Engineer: The target is the HPt domain-containing protein from Reichenbachiella sp. 5M10.

Target sequence: MTSKPNMSNIQAMSRGNKTFEDALLTVVRQELPEEILVFEECIAHLRWMDAAECVHKIKHKISLLGMEEAFLRAEEYENQLKKGESFGEVEFRKLLDSMKTFLEL

Starting minibinder: MSEREEALERLADAIQRFKRGEISRDELLEAMGEALKAALGSNSPDDLRFLSRVARDLAGYERFSEEERESYRKIAEFIDALL

Co-folded model of the target and the binder:
């Protein structure tokens, strides 16, 4: 099952170069916390379209961490937010927690 | 000159040096990683677009193996997703 965060995509991009792997992880570690904070602010203020934009950015970090199935579920959640619906929020938050744990955030 | 501009210039220089056989494929990839970190720190969409174009050009470099071309193709796709 490839639904857990993993290094497979990063390793394919880096071709075994650990310095480049670290550069990619640095990028994600810098961006993800801010994207999550903005997401939470948008949800708290019922700004569904703005929340969808945060999910859009976060889902590409999901893909980088090799979670193809989770990427598809995040896309569905993004689409629900664009319709003004919150279905999928609990599952998405669990995914965010797993990403933060993997990235040691 | 900003740290961002310096990192991008170092990548451009690294590409020319690599093509001349002066640096390794690992050193080139490391220069790409430094440019990516710098471009994100600057919050400049134009820098990310430049890096994506560079990665795509490298993905088409005929003297690379298919593994190297695929690696740079994936890097370009990741950069595009940051835009």
């Amino acid at each position: 099952m490839t639904s857990k965060p993993n290094m497979s995509n990063i390793q394919a991009m880096s071709r075994g170069n650990k310095t480049f792997e670290d550069a990619l992880l640095t990028v994600v570690r810098q961006e993800l916390p801010e994207e999550i904070l903005v997401f939470e602010e948008c949800i708290a203020h019922l700004r569904w379209m703005d929340a969808a934009e945060c999910v859009h950015k976060i889902k590409h970090k999901i893909s980088l961490l090799g979670m193809e199935e989770a990427f598809l579920r995040a896309e569905e959640y993004e689409n629900q937010l664009k319709k003004g619906e919150s279905f999928g929020e609990v599952e998405f938050r669990k995914l965010l927690d797993s990403m933060k744990t993997f990235l040691e955030l | 000159m900003s740290e961002r501009e310096e990192a991008l210039e170092r990548l451009a220089d690294a590409i020319q040096r690599f093509k001349r056989g002066e640096i390794s494929r690992d050193e080139l990839l490391e220069a790409m990683g430094e440019a990516l970190k710098a471009a994100l720190g600057s919050n400049s969409p134009d820098d990310l677009r430049f890096l994506s174009r560079v990665a795509r050009d490298l993905a088409g470099y005929e003297r690379f193996s298919e593994e190297e071309r695929e690696s740079y193709r994936k890097i370009a796709e990741f950069i595009d997703a940051l835009l």

Analyst: All structures and outcomes here come from computed predictions, not from measurement.

Engineer: The first round makes the replacement G33K in the binder's helix 2. What happens?

Analyst: Predicted affinity is far lower, so the starting design remains the parent sequence. Gly33 only grazes target Phe20 and Ala23, and with lysine no reliable binding pose emerges. There may be too little room for a long side chain.

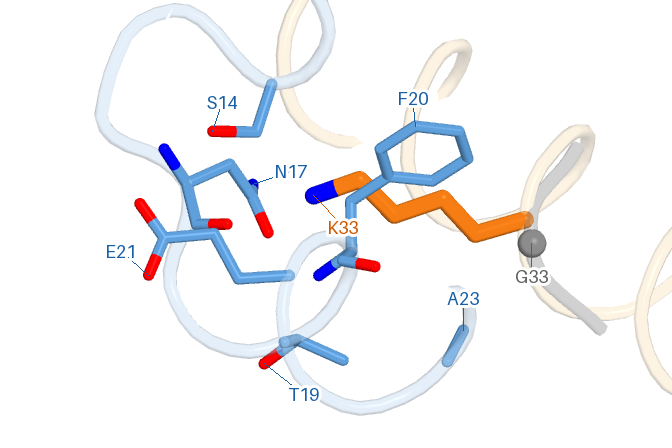
G33K laid onto the earlier pose near target Phe20 and Ala23, with the old side chain gray, the new one orange and target residues blue. Here and below, any dashes link polar atoms that lie close in one sampled model; only those that persist from model to model count as bonds in the text.

Engineer: What about E30Y, in the same helix?

Analyst: It ranks lower. Glu30 hydrogen-bonds to target Asn17 and rests against Thr19, whereas tyrosine merely brushes Thr19. The binder shifts, and its Asp26 also loses a bond to Asn17. New backbone bonds to target His56 and His60 apparently don't compensate.

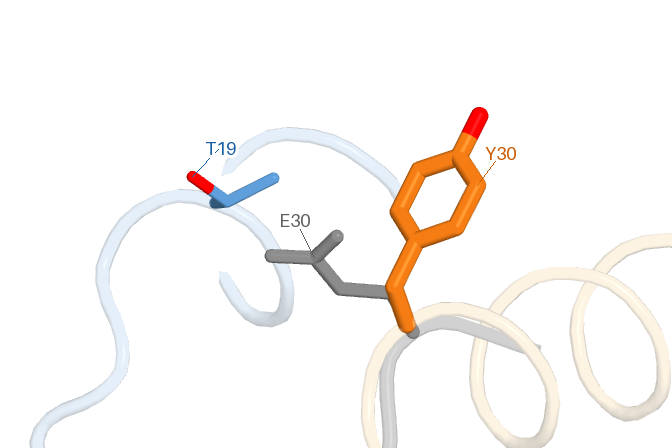
E30Y beside target Thr19, with the old binder laid onto the new pose.

Engineer: And G33D, L36F and S71D together?

Analyst: The calculation strongly disfavors them and cannot place the binder reliably. In the parent sequence, Leu36 meets target Val27, while Ser71, in helix 4, hydrogen-bonds to target Arg15 and the Met13 backbone. All three side chains grow, so crowding is plausible, but none can be singled out.

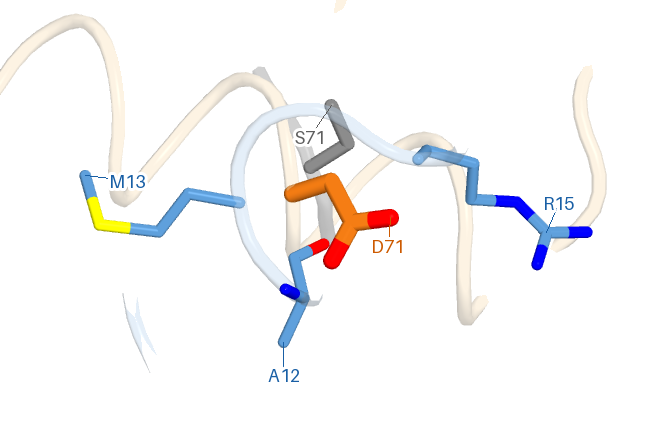
S71D near target Ala12, Met13 and Arg15.

Engineer: How do K37V, E67D and F78I fare?

Analyst: They rank far lower. Phe78 lies against target Leu24, Val27 and Leu64, but in the shifted pose isoleucine meets Asn9 and Met13 instead. Val37 reaches target Leu24 and Val27, while binder Leu36 and Leu40 leave Val27, and the shorter Asp67 hardly reaches target Arg15. Disrupted hydrophobic packing may contribute.

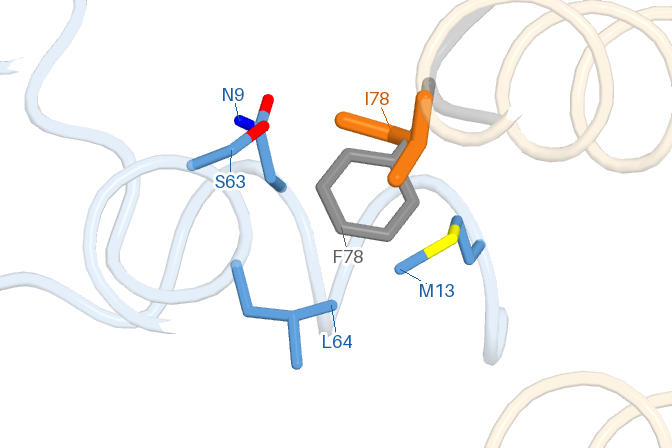
F78I near target Asn9, Met13 and Leu64, with the old binder laid onto the new pose.

Engineer: What comes of M32I, F78Y and A81R?

Analyst: Predicted affinity is about the same, so the parent sequence stays. Tyr78 keeps target Leu64 and bonds to the His60 backbone, but gives up Leu24 and Val27. Arg81 trades target His60 for a salt bridge with target Glu68 and contact with Phe71. Position 32 still skims target Phe20. Gains and losses may cancel.

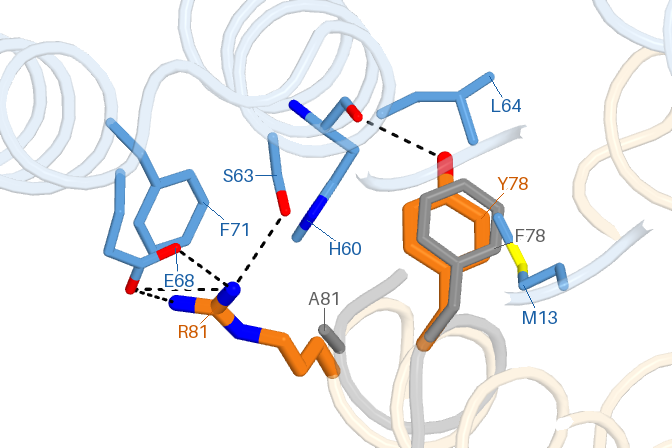
F78Y and A81R near target His60, Leu64, Glu68 and Phe71, with the old binder laid onto the new pose.

Engineer: What do R25N and S71T do?

Analyst: They are expected to hurt badly. Position 25 stays at the fringe of target Arg15. Thr71 touches Arg15 but loses both of serine's hydrogen bonds, and binder Glu30 loses its bond to target Asn17. Threonine's extra methyl may fit poorly, though the pair doesn't isolate it.

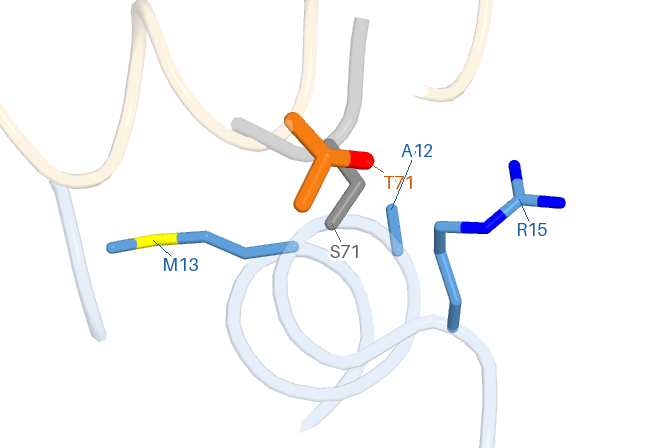
S71T beside target Ala12, Met13 and Arg15.

Engineer: How about M32R, G33V and E67W?

Analyst: Predicted affinity is much lower. Val33 settles against target Phe20 and Ala23, Trp67 bonds to the backbone of target Arg15, and Arg32 finds no lasting partner. The binder moves, its Leu29 leaving target Ser14 and Asn17, so local gains seem to cost the wider fit.

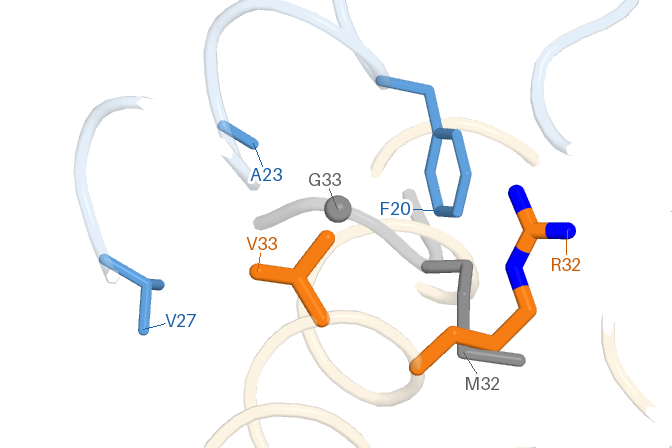
G33V and M32R near target Phe20, Ala23 and Val27.

Engineer: And L40H, farther along helix 2?

Analyst: It ranks higher and becomes the parent sequence. Leucine touches only target Val27. Histidine keeps that contact and adds packing and hydrogen bonds with Gln30 and Glu31. A ring with polar nitrogens seems suited to this border between hydrophobic and polar surface. Binder Lys74 also gains a bond to target Asn9.

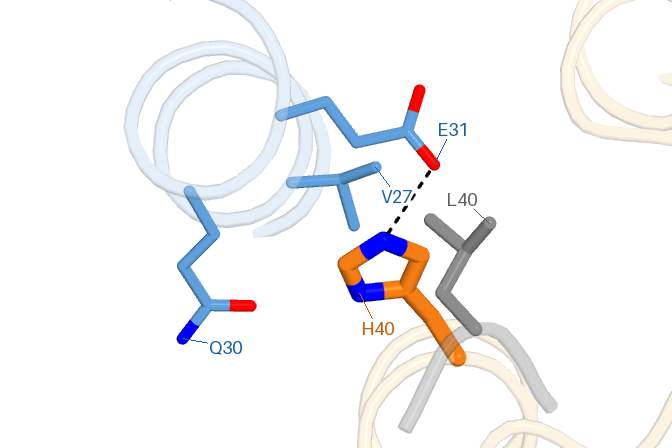
L40H beside target Val27, Gln30 and Glu31.

Engineer: What does S71I do on that background?

Analyst: It is strongly disfavored by the calculation. Isoleucine touches target Met13 but loses serine's bonds to that residue's backbone and to Arg15. Binder Glu68 also leaves Arg15, and binder Arg25 brings a like charge close to it. As with threonine, a branched side chain may be too bulky.

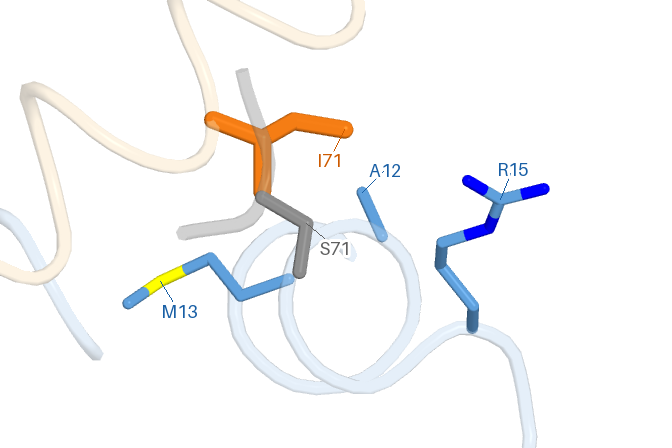
S71I near target Ala12, Met13 and Arg15.

Engineer: Where do H40K, K74F and A81M rank?

Analyst: Lower than the parent sequence. Lys40 forms a salt bridge with target Glu31 but loses Gln30. Phe74 touches target Asn9 and Met13 without lysine's hydrogen bond, and Met81 stays on target His60. The lost polar contacts may outweigh the new charge pair.

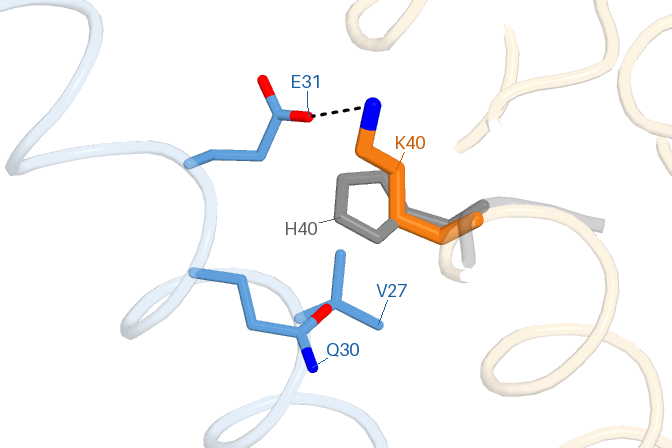
H40K beside target Val27, Gln30 and Glu31.

Engineer: What about E68D, F78L and L82Y, all in helix 4?

Analyst: Predicted affinity is far lower, with no dependable pose. In the parent sequence, Glu68 pairs with target Arg15, Phe78 nestles among target Leu24, Val27, Val28 and Leu64, and Leu82 meets Val27. Shrinking the first two while enlarging the third could disturb both regions.

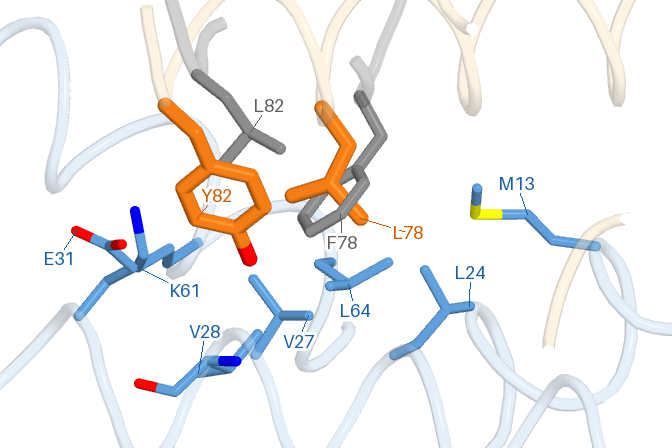
F78L and L82Y near target Leu24, Val27, Val28 and Leu64.

Engineer: And L29V, K74P and L82N?

Analyst: They rank much lower, and the binder's placement is again uncertain. Leu29 normally covers target Ser14, Asn17 and Phe20, while Lys74 meets target Asn9 and Met13. Valine has less reach, proline may distort helix 4, and asparagine is a polar partner for target Val27. Any could contribute.

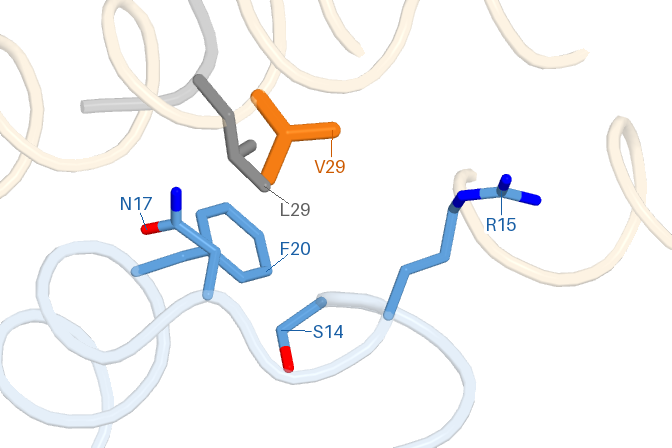
L29V near target Ser14, Asn17 and Phe20.

Engineer: What happens with G33W and K37M?

Analyst: The pair is expected to hurt greatly and yields no trustworthy pose. Lys37 ordinarily lies along target Ala23 and Thr26. Tryptophan at 33 would fit the crowding explanation suggested by G33K, although methionine's share is unknown.

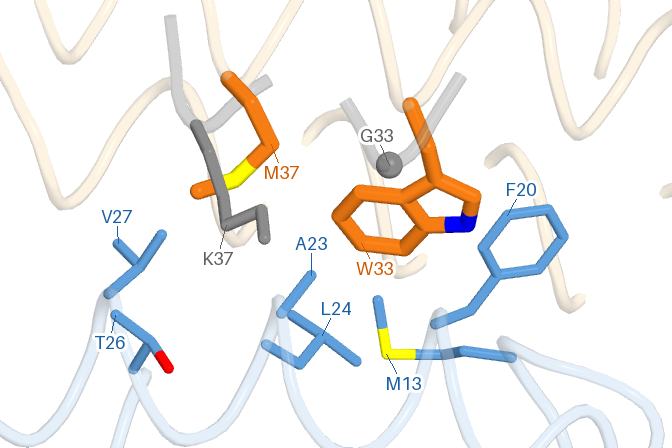
G33W and K37M near target Phe20, Ala23 and Thr26.

Engineer: How do L36S and S71E compare?

Analyst: They rank far lower, without a credible pose to inspect. Serine removes a hydrophobic partner for target Val27, and glutamate may overfill Ser71's spot beside target Met13 and Arg15, despite complementing arginine's charge.

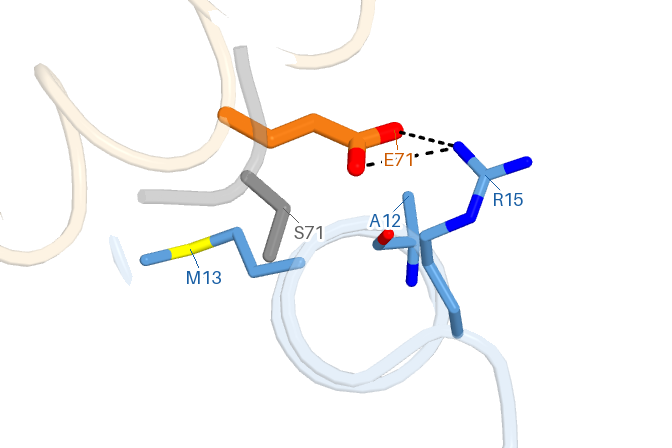
S71E beside target Ala12, Met13 and Arg15.

Engineer: What of G33P with Y72L?

Analyst: The calculation heavily disfavors them. Pro33 presses on target Thr19 and Phe20, and Leu72 meets target Met13, whereas tyrosine skims Arg15. However, binder Asp26 loses its bonds to target Asn17, and Leu29 loses contact with it. Proline may bend helix 2 or hold it away.

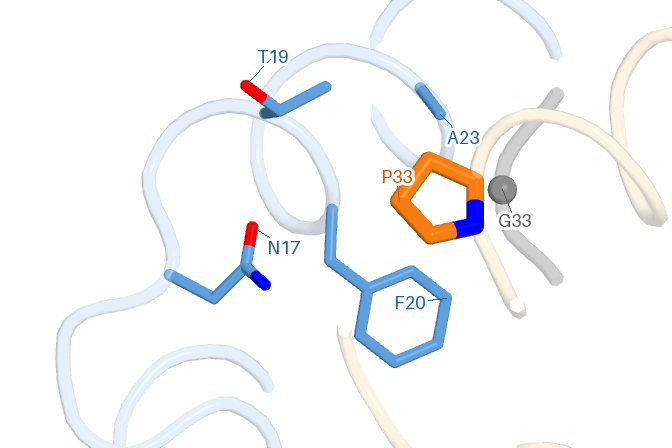
G33P near target Asn17, Thr19, Phe20 and Ala23.

Engineer: And F64L with A81T?

Analyst: Predicted affinity is higher, and both enter the parent sequence. The contacts don't explain why. Binder position 64 sits in a loop with no persistent target contact either way, and Thr81 touches target His60 as alanine does. Binder Lys74 even loses its bond to target Asn9.

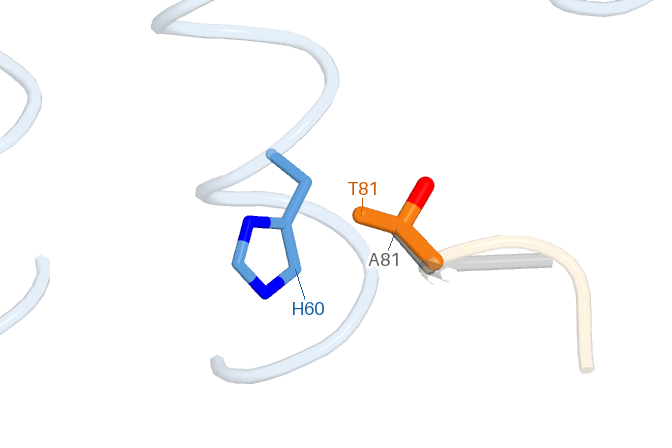
A81T beside target His60.

Engineer: What do S71A and K74R give?

Analyst: The ranking is essentially unchanged, so neither is kept. Ala71 still fits against target Met13 and Arg15 without serine's bond to Arg15, while Arg74 adds a bond to target Asn9. Small size may matter more than the hydroxyl at 71, though arginine could mask a loss.

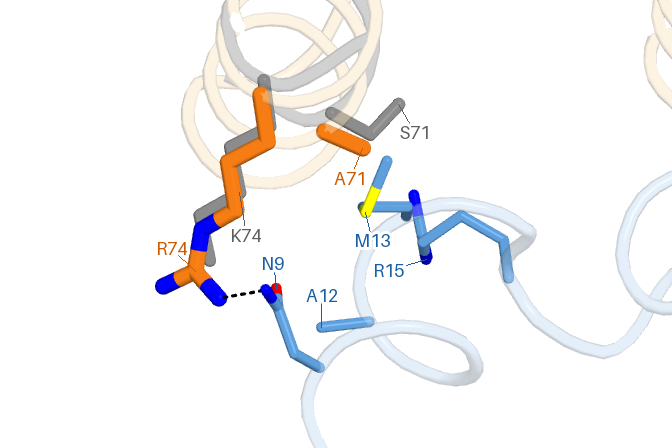
S71A and K74R near target Asn9, Met13 and Arg15.

Engineer: How does a round with L29M, L51I and S71A go?

Analyst: It is favored by the calculation, and all three join the parent sequence. Met29 covers target Ser14, Asn17 and Phe20 just as leucine does, and Ala71 stays against target Met13 and Arg15. Ile51, in helix 3, has no stable target contact. Flexible methionine might fit more snugly, but the contacts don't identify a cause.

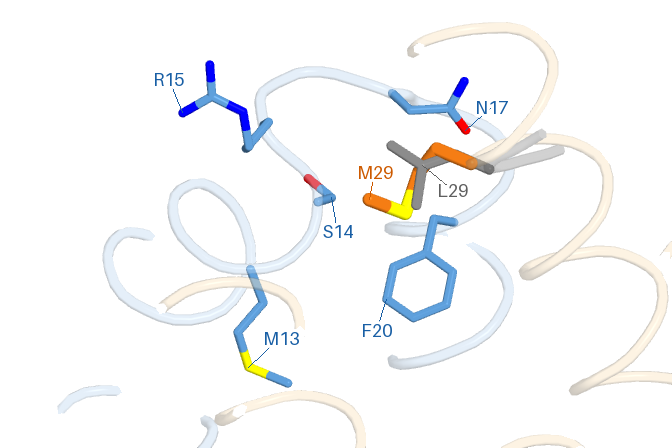
L29M near target Ser14, Asn17 and Phe20.

Engineer: What about E30D?

Analyst: It ranks about level, so Glu30 stays. Glutamate now only rests against target Thr19, whereas the shorter aspartate hydrogen-bonds to Asn17 and Thr19. Those bonds may do little more than replace bonds to water.

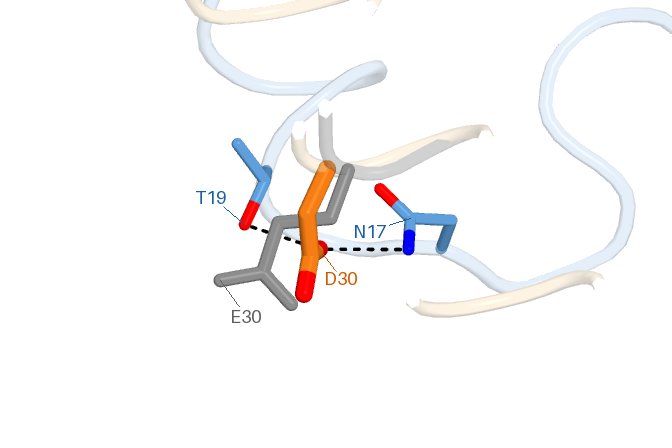
E30D beside target Asn17 and Thr19.

Engineer: Which design is best overall?

Analyst: The one carrying L29M, L40H, L51I, F64L, S71A and A81T. Its predicted affinity is far higher than the starting design's, and its interface is modelled with confidence.

Final sequence: MSEREEALERLADAIQRFKRGEISRDELMEAMGEALKAAHGSNSPDDLRFISRVARDLAGYERLSEEEREAYRKIAEFIDTLL

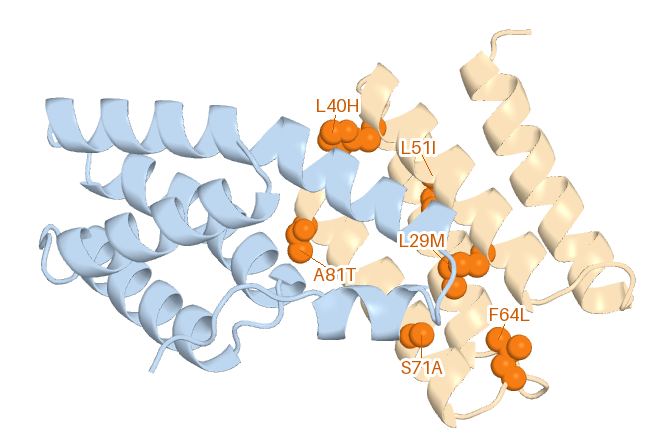
The final complex, with the target pale blue, the binder pale orange and side chains that differ from the start as orange spheres.

Engineer: What does this target want from a binder?

Analyst: The predictions favor a hydrophobic face on binder helices 2 and 4. Met29, Met32, Leu36 and Ile75 gather around target Phe20, while Phe78 spans target Met13, Leu24, Val27 and Leu64. At the edges they favor hydrogen-bonding side chains: Asp26 for target Asn17, and His40 for target Gln30 and Glu31. L40H is the only gain traced to a single replacement.

They also favor small residues where the fit appears tight: glycine at binder position 33, and alanine or serine at 71. They argue against larger side chains at either site and tyrosine at 30. Less certainly, since these come only in combinations, they disfavor proline in the contacting helices and losing the aromatic ring at 78.